# Minibinder interface with an HTH deoR-type domain-containing protein

The target was an HTH deoR-type domain-containing protein from the Patescibacteria group.

Target sequence: MDKEYLIQLTRNLYYLTLLFPKKEPLRYKIRELADEILAEIVSEPNSKEEILKKLEILDSFFEIVKTQNWVSQEDILLLQAEYSKVKENLTSFSNEPKVNDFLNERQKKILEVLREKEKVQVWEIKKIFPEVSKRTLRRDFEKFVRQDLIERLGEGNSTFYKMK

Starting binder: SEKEKVERLAKEIKKAFMKELRKARKEDLSKKELARRMRRFLKSRLRDVMENGGLTDRGLRPIASFFIQLRKYVAEFVLKQ

Backbone model:
């Protein structure tokens, strides 16, 4: 889990809890719990059990906040989802499909190149990644097409690919 | 089932997101303005799903997770250059 992400998540939680009523005890309990979660993850503890317990408690506090109308429901739901992502990273299961899910580092770099170029052919990518076989690159492009990340512009033997 | 409804809504959300992104890219916005516009769009769309989507709190959790993925997509692949 990226340290910068957790710090920003904690800042967002602080900002949101400023909208709670003045002197509301739950504001301080939520902030304290979030601080502890951040500190424990950053310190790379021996056991993640305590962190997971705190994440569960925090989620329960958010359920209470949702009934109070202190802040927008969508903001609380998004915050809950961000902490659920933290929990998923700790349990070593990341099983939900993502927009560009199942891509390895090579495949992400190829898409970055495609983003910079209006359209490409496989041989152009081969020149940038000479260590990768043409067969592997064709499989990557077929995967990108199947996942609706790029589109194939093909006529005869001059097939091009561009970002969707 | 609620699972099928969630999957259907996720597809509709993705379609609406891509349409709004294409529209926003044509408007000559700075990277900061584009990011702000897309975050506002996603937040407004999430509110609509919460109010009109017919989902329980349990069903809204995967929808919210999908919205976070879309925000990450904007940051990592749209604004990275």
């Amino acid at each position: 889990m990226d340290k910068e992400y957790l710090i920003q998540l904690t800042r967002n939680l602080y900002y949101l809890t400023l909208l709670f009523p003045k002197k509301e005890p739950l504001r301080y309990k939520i902030r304290e719990l979030a601080d502890e979660i951040l500190a424990e993850i950053v310190s790379e503890p021996n056991s993640k059990e305590e962190i997971l317990k705190k994440l569960e408690i925090l989620d329960s506090f958010f359920e209470i906040v949702k009934t109070q109308n202190w802040v927008s429901q969508e903001d609380i739901l998004l915050l809950q989802a961000e902490y659920s992502k933290v929990k998923e990273n700790l349990t070593s299961f990341s099983n939900e499909p993502k927009v560009n899910d199942f891509l390895n580092e090579r495949q992400k770099k190829i898409l970055e190149v495609l983003r910079e170029k209006e359209k490409v052919q496989v041989w152009e990518i081969k020149k940038i990644f000479p260590e990768v076989s043409k067969r592997t690159l064709r499989r990557d492009f077929e995967k990108f097409v199947r996942q609706d990340l790029i589109e194939r512009l093909g006529e005869g033997n001059s097939t091009f690919y561009k970002m969707k | 089932s609620e699972k099928e409804k969630v999957e259907r809504l996720a597809k509709e959300i993705k379609k609406a997101f891509m349409k709004e992104l294409r529209k926003a890219r044509k408007e000559d916005l700075s990277k900061k303005e584009l990011a702000r516009r897309m975050r506002r769009f996603l937040k407004s769309r999430l509110r609509d799903v919460m109010e009109n989507g017919g989902l329980t709190d349990r069903g809204l959790r995967p929808i919210a997770s999908f919205f976070i993925q879309l925000r990450k997509y904007v940051a990592e692949f749209v604004l990275k250059q």

All structures and effects on binding described here were computed, and none was measured.

## Binder helix 2 and the start of helix 3

The first candidate, K14A/L46N/M50Y, was predicted to engage the target far less tightly than the starting design. The model could not place it confidently. On helix 2, binder Leu46 had rested against target Glu74, Leu77 and Leu78, and binder Met50 against target Gln73, Glu74 and Leu77. A polar asparagine and a bulky tyrosine may have disrupted this packing. Binder Lys14, on helix 1, had only grazed target Gln147.

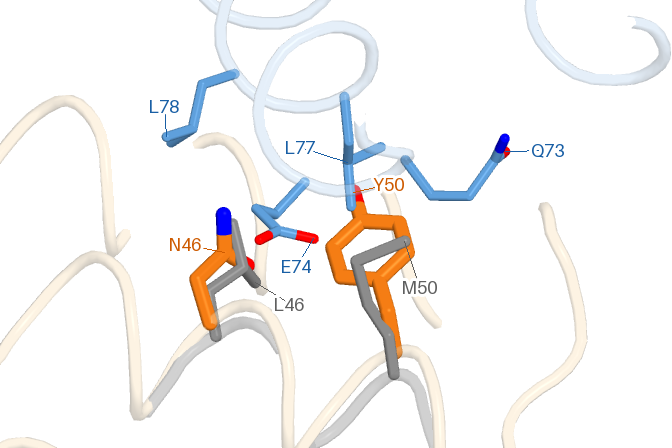
L46N/M50Y on the earlier pose near target Gln73, Glu74, Leu77 and Leu78, with old side chains gray, new ones orange and target residues blue. These views use one predicted model apiece and draw its polar contacts as dashes; the discussion ignores those that don't recur across predictions.

The D57N/L60V/R61H variant was dropped, with much worse predicted binding. It had no dependable pose. On helix 3, binder Arg61 had formed salt bridges with target Asp59 and Glu63, which a shorter, mostly neutral histidine would struggle to keep. The replacements at binder Asp57, near target Glu63, and binder Leu60, against target Leu77, could also have contributed.

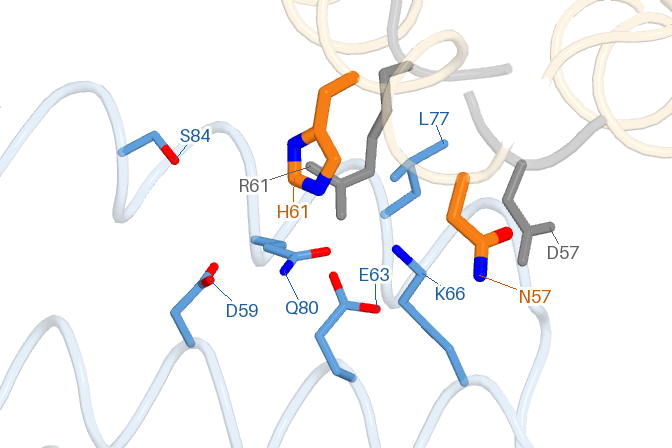
R61H and D57N with target Asp59, Glu63, Lys66 and Leu77.

D57Q/L60V/Y73Q left the predicted interaction about where it was, and the starting sequence remained the working design. Binder Gln57 removed a like charge near target Glu63, and binder Val60 still met target Leu77. Binder position 73 had no stable contact before or after. The pose shifted: binder Arg61 gained a hydrogen bond to target Ser84, while binder Phe77 lost a backbone one to target Arg115. Valine at 60 was thus tolerable here, casting more suspicion on R61H.

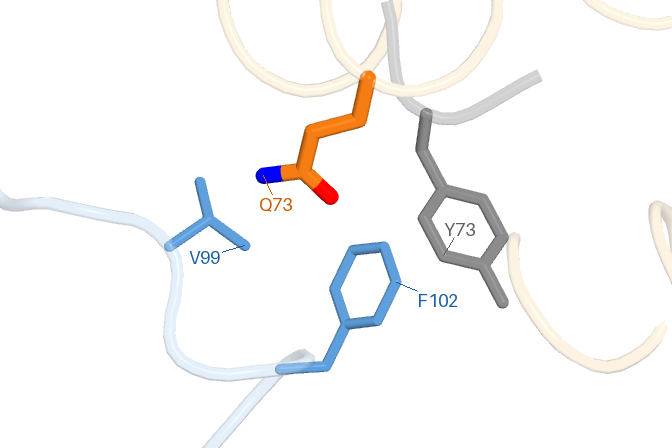
Y73Q with target Val99 and Phe102.

K43Y/L60W was flagged as probably far looser than the working design. No reliable complex emerged. Binder Lys43, on helix 2, had lain against target Glu74 and paired with target Asp75. Tyrosine lacks the charge for that pairing, and tryptophan at binder position 60 may have crowded target Leu77.

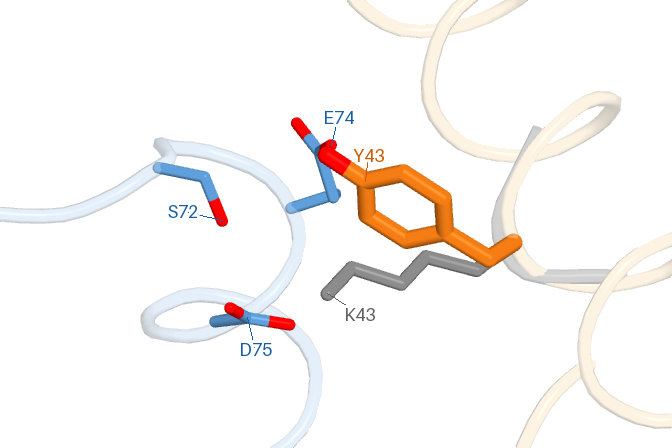
K43Y on the earlier pose, with target Ser72, Glu74 and Asp75.

## Along binder helices 3 and 1

With P62S/F67Y/E76N, predicted binding held steady, and the working design stayed. All were marginal positions on helix 3. Binder residue 62 traded a faint contact with target Glu96 for one with Pro97, binder residue 67 still brushed target Leu78, and binder residue 76 lost its slight touch on target Arg115. Elsewhere, binder Asp57 gained a salt bridge to target Lys66 and binder Lys43 leaned on target Asp75, while binder Phe77 lost its backbone hydrogen bond.

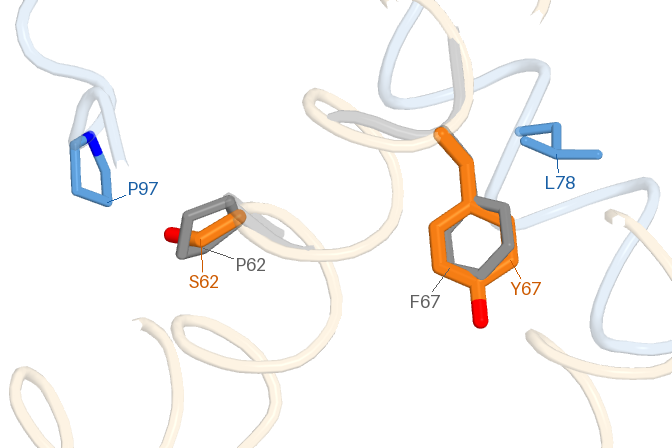
P62S/F67Y with target Leu78 and Pro97, the old binder laid onto the new pose.

What K14E/R61K/F77L did was leave predicted binding much as it was, so it was not adopted. In a shifted pose, binder Lys61 paired with target Glu96 instead of Asp59 and Glu63, suggesting that another positive side chain could serve here. Binder Glu14 settled against target Phe102 and hydrogen-bonded to target Gln147, and binder Gln69 reached target Asp101 and Phe102. Perhaps offsetting this, binder Leu77 had no lasting contact and binder Arg71 lost its salt bridge to target Glu82.

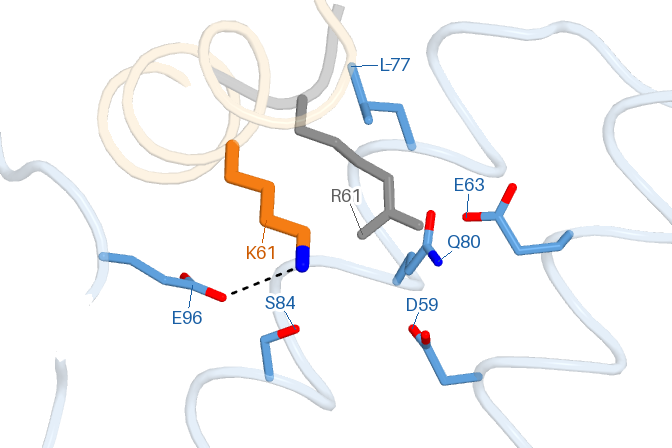
R61K with target Asp59, Glu63 and Glu96.

The binder bearing L60M/R61A/K80S was predicted to hold the target far less tightly than the working design. Its position was unresolved. Alanine removed both charge and reach from binder position 61, a plausible cause. However, binder Leu60 against target Leu77 had also changed, as had binder Lys80, a tail residue skimming target Arg115.

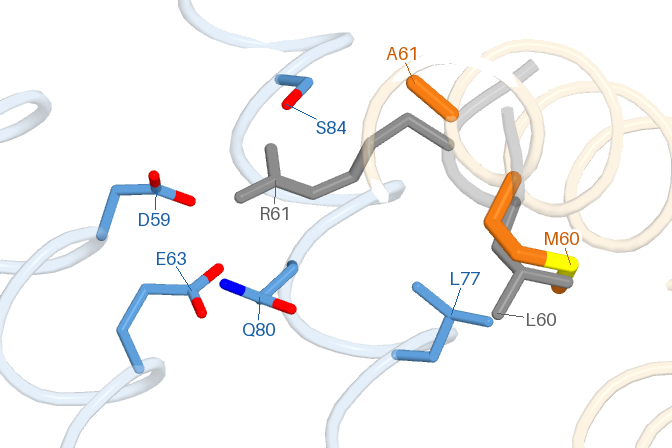
R61A and L60M on the earlier pose, with target Asp59, Glu63 and Leu77.

The V6I/K26R/D57N variant bound better in the prediction and became the working design. Binder Asn57 made no regular contact, but removing the aspartate may have relieved repulsion from target Glu63. That reading is uncertain, since the candidate containing D57Q had gained nothing. Binder positions 6 and 26, on helix 1, had no consistent contact before or after, and binder Phe77 lost its backbone hydrogen bond. The contacts did not fully explain the gain.

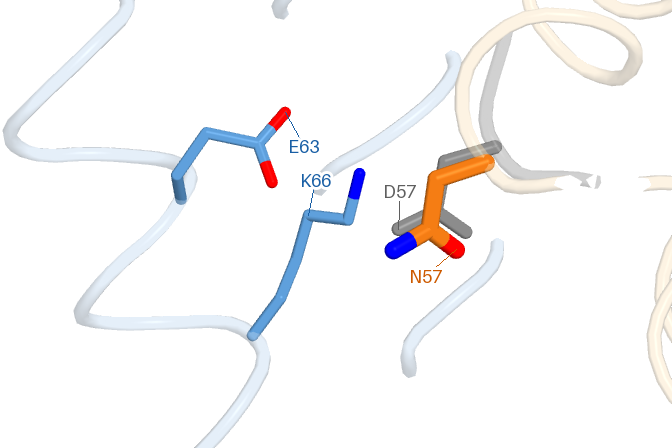
D57N with target Glu63 and Lys66.

## Around target Leu77 and its acidic neighbors

K43V/L46F/L60Q greatly weakened the predicted interaction. The model found no convincing arrangement. Valine could not preserve binder Lys43's salt bridge to target Asp75, phenylalanine added bulk where binder Leu46 met target Glu74 and Leu78, and glutamine at binder position 60 put a polar group by target Leu77. Any of these might have mattered.

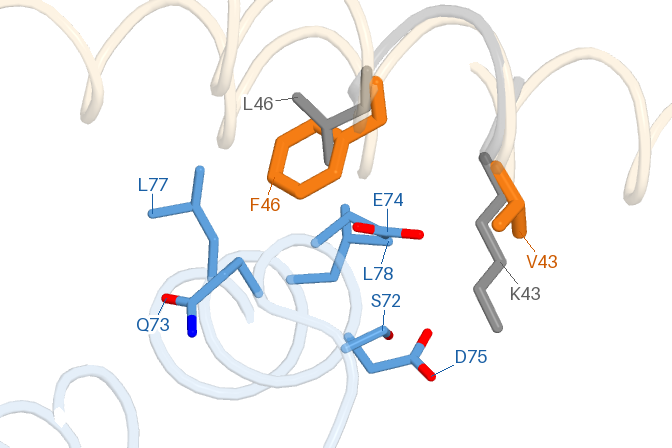
L46F and K43V on the earlier pose, with target Glu74, Asp75, Leu77 and Leu78.

L46R/S65E/I68F came out as probably much looser than the working design. Its docking was uncertain. Binder Leu46 and Ile68, from helices 2 and 3, had both covered target Leu78, and a charged arginine and a rigid ring may have fitted that surface poorly. Binder Ser65 had made only glancing contact with target Ala81.

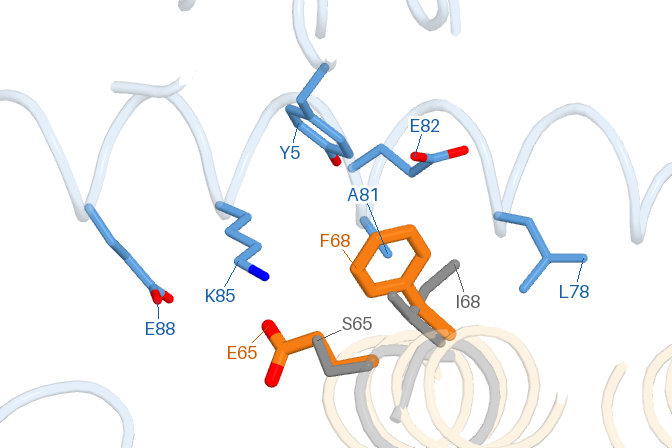
I68F and S65E on the earlier pose, with target Leu78, Ala81 and Glu82.

With R61Q/A64S, predicted binding deteriorated sharply. No pose could be trusted. In the working design, binder Arg61 lay against target Gln80 as well as pairing with target Asp59 and Glu63, and glutamine offered some length but no charge. Serine also added a hydroxyl where binder Ala64 had met the nonpolar target Leu77.

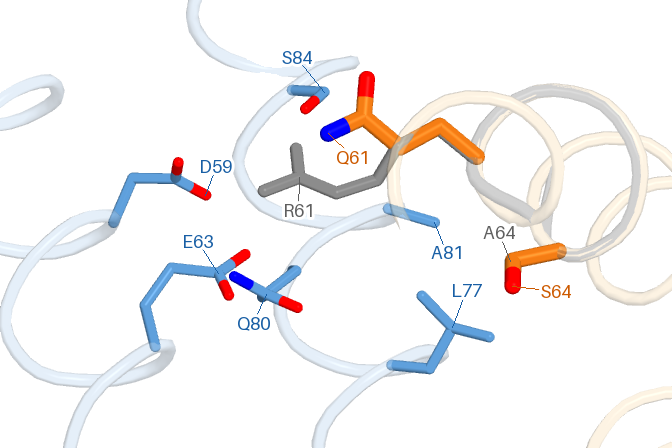
R61Q/A64S on the earlier pose, with target Asp59, Glu63, Leu77 and Gln80.

What L60N/R61N/S65A did was cut predicted binding heavily. The complex was again poorly defined. Adjacent asparagines on the binder probably gave up both the hydrophobic contact with target Leu77 and the salt bridges to target Asp59 and Glu63. The small change at binder position 65 could not be judged separately.

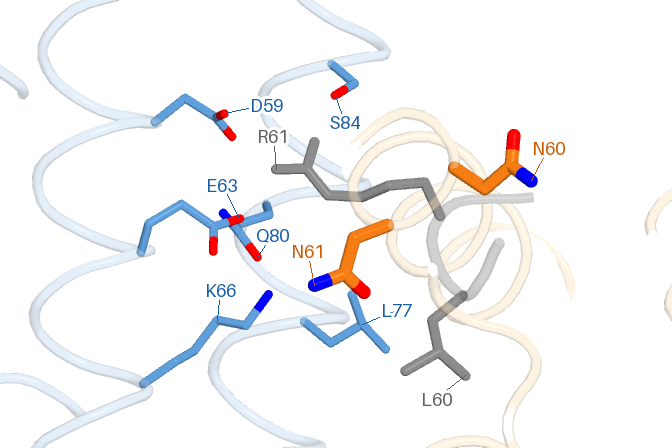
R61N and L60N on the earlier pose, with target Asp59, Glu63 and Leu77.

The binder bearing R61L/S65E/R71E was expected to engage far less tightly than the working design. It could not be placed with confidence. Leucine removed the charge at binder position 61, and glutamate reversed it at binder Arg71, formerly paired with target Glu82. Together with binder Glu65, this presumably made helix 3 a poor match for an acidic surface.

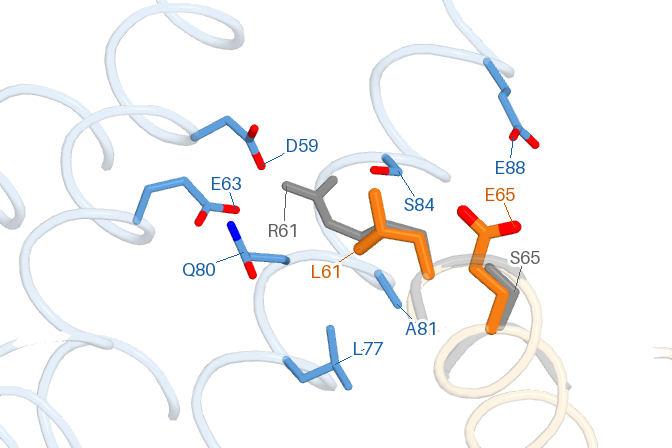
R61L and S65E on the earlier pose, with target Asp59, Glu63, Ala81 and Glu88.

The R47Q/R61Q variant was dropped for much worse predicted binding. It lacked a credible pose. Binder Arg47, on helix 2, had rested on target Glu74 and formed a salt bridge with it. Neutralizing it alongside binder Arg61 probably loosened both helices, though the cost of each was not isolated.

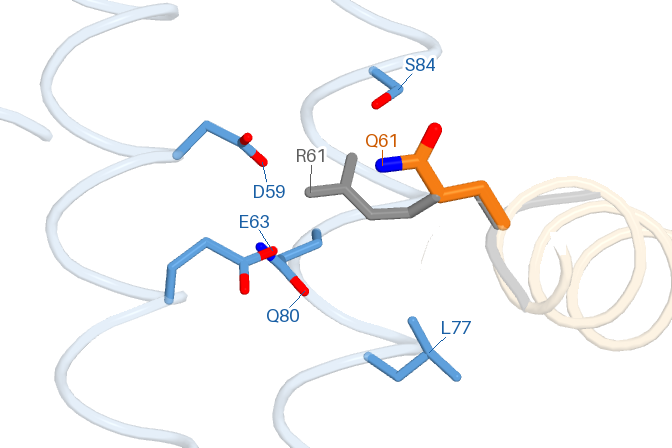
R61Q on the earlier pose, with target Asp59, Glu63 and Gln80.

M50L/L60I/A64F severely weakened the modelled interaction. No clear binding mode remained. The original binder residues had all touched target Leu77, and every replacement was hydrophobic, which pointed to shape as the problem. Phenylalanine in the space of binder Ala64 was the likeliest clash.

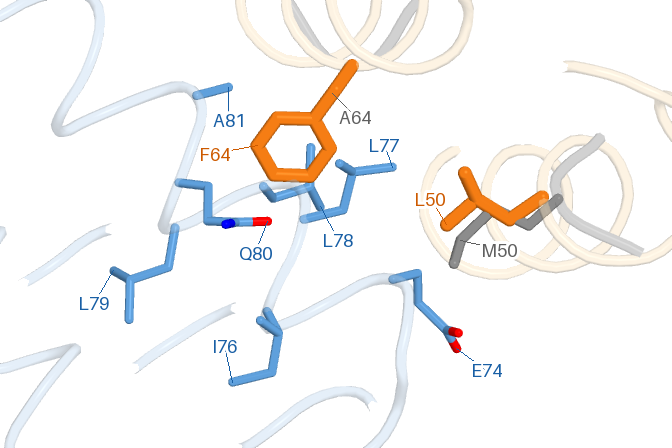
A64F and M50L on the earlier pose, with target Glu74, Leu77, Leu78 and Ala81.

K43Q/L60D/K72E was flagged as probably far looser than the working design. Its placement was unreliable. Binder position 43 lost the charge that paired with target Asp75, and binder Asp60 would have set a charge against target Leu77. These losses could have masked any benefit from reversing binder Lys72, which had sat near the like-charged target Lys85.

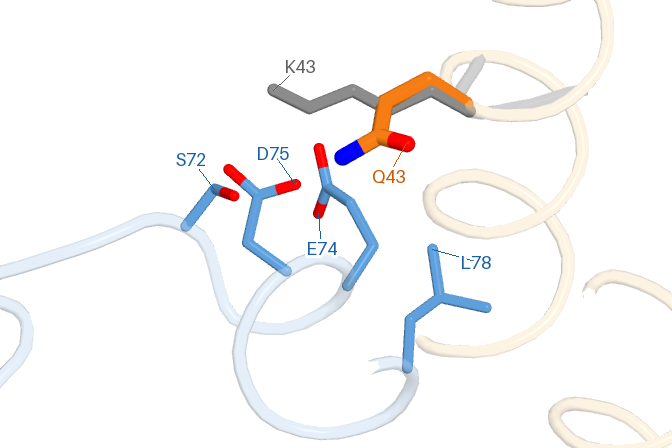
K43Q on the earlier pose, with target Ser72, Glu74, Asp75 and Leu78.

## The end of binder helix 3 and the tail

With K72D/E76Y, predicted binding improved greatly, and this candidate became the working design. Binder Asp72 turned the like-charge encounter with target Lys85 into a salt bridge. Binder Glu76 had lacked a regular partner, whereas Tyr76 lay against target Arg115 and hydrogen-bonded to it, as suits a flat ring bearing a hydroxyl. Binder Gln69 also gained contact with target Asp101, and binder Phe77 with target Glu112. Both replacements plausibly helped, but neither was tested alone.

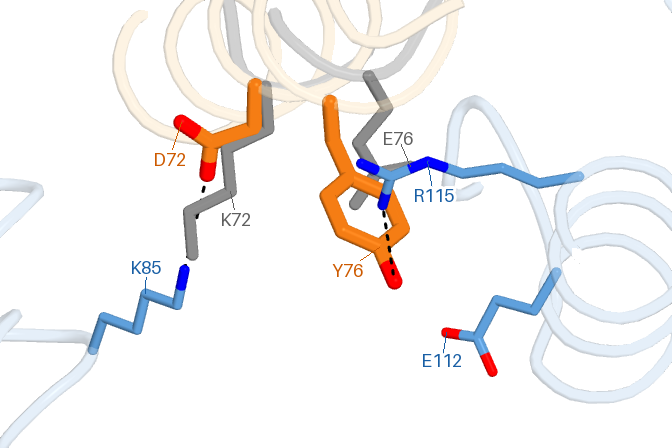
E76Y and K72D with target Lys85, Glu112 and Arg115, the old binder laid onto the new pose.

What F77L/K80L did was reduce predicted binding, so it was not kept. Binder Phe77 had nestled among target Leu103, Leu111, Glu112 and Met163, but the smaller leucine met only target Leu149. Binder Leu80 took over much of that site, removing a like charge near target Arg115 and making a backbone hydrogen bond to it.

Elsewhere, binder Ser65, Tyr73 and Tyr76 gained contacts, while binder Arg61 lost its salt bridge to target Glu96 and binder Gln69 lost its hold on target Asp101. The earlier candidate containing F77L had broken even, so the ring may have mattered only once it was seated in this patch.

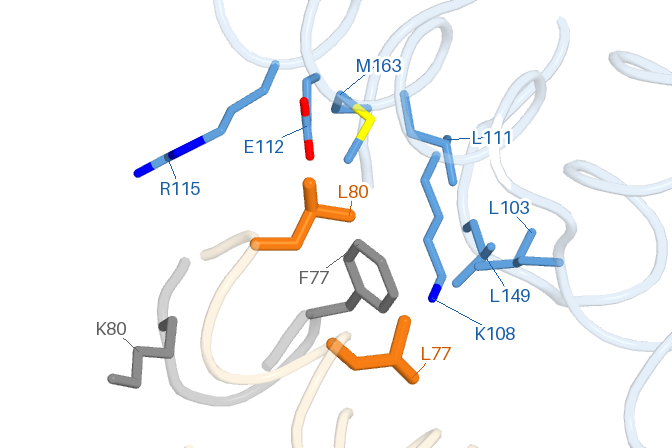
F77L/K80L with target Leu103, Leu111, Glu112, Arg115, Leu149 and Met163.

## What the target wants from a binder

The best design carried V6I/K26R/D57N/K72D/E76Y. It had a confidently modelled interface and far better predicted binding than the start.

Final binder: SEKEKIERLAKEIKKAFMKELRKARREDLSKKELARRMRRFLKSRLRDVMENGGLTNRGLRPIASFFIQLRDYVAYFVLKQ

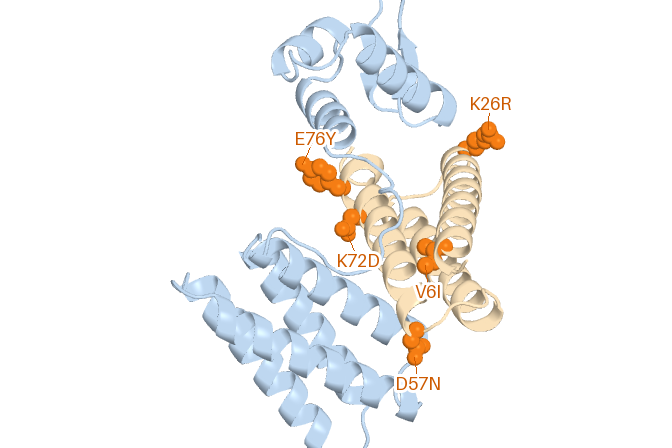
The final complex, with the target pale blue, the binder pale orange and side chains that differ from the start as orange spheres.

The predictions favored close-fitting nonpolar side chains over target Leu77 and Leu78: binder Leu46, Met50, Leu60, Ala64 and Ile68. Around them, they favored positive charge, with binder Lys43 facing target Asp75, Arg47 facing Glu74, Arg71 facing Glu82, and Arg61 facing Asp59, Glu63 and Glu96. Position 61 had the most evidence, as only the candidate with lysine there tolerated losing the arginine.

Farther along, the favored design placed binder Asp72 opposite target Lys85, Tyr76 against target Arg115, and Phe77 in the patch around target Leu103, Leu111 and Met163. It left binder position 57 neutral. It also gathered binder Phe17, Met18, Phe66, Leu70 and Tyr73 around target Phe102, a cluster that was little tested.

The predictions argued against bulky, polar or charged replacements around target Leu77 and Leu78, against removing the positive charges facing their acidic neighbors, and against shrinking binder Phe77 once it was packed. Every candidate combined replacements, so these preferences are inferences from groups of changes.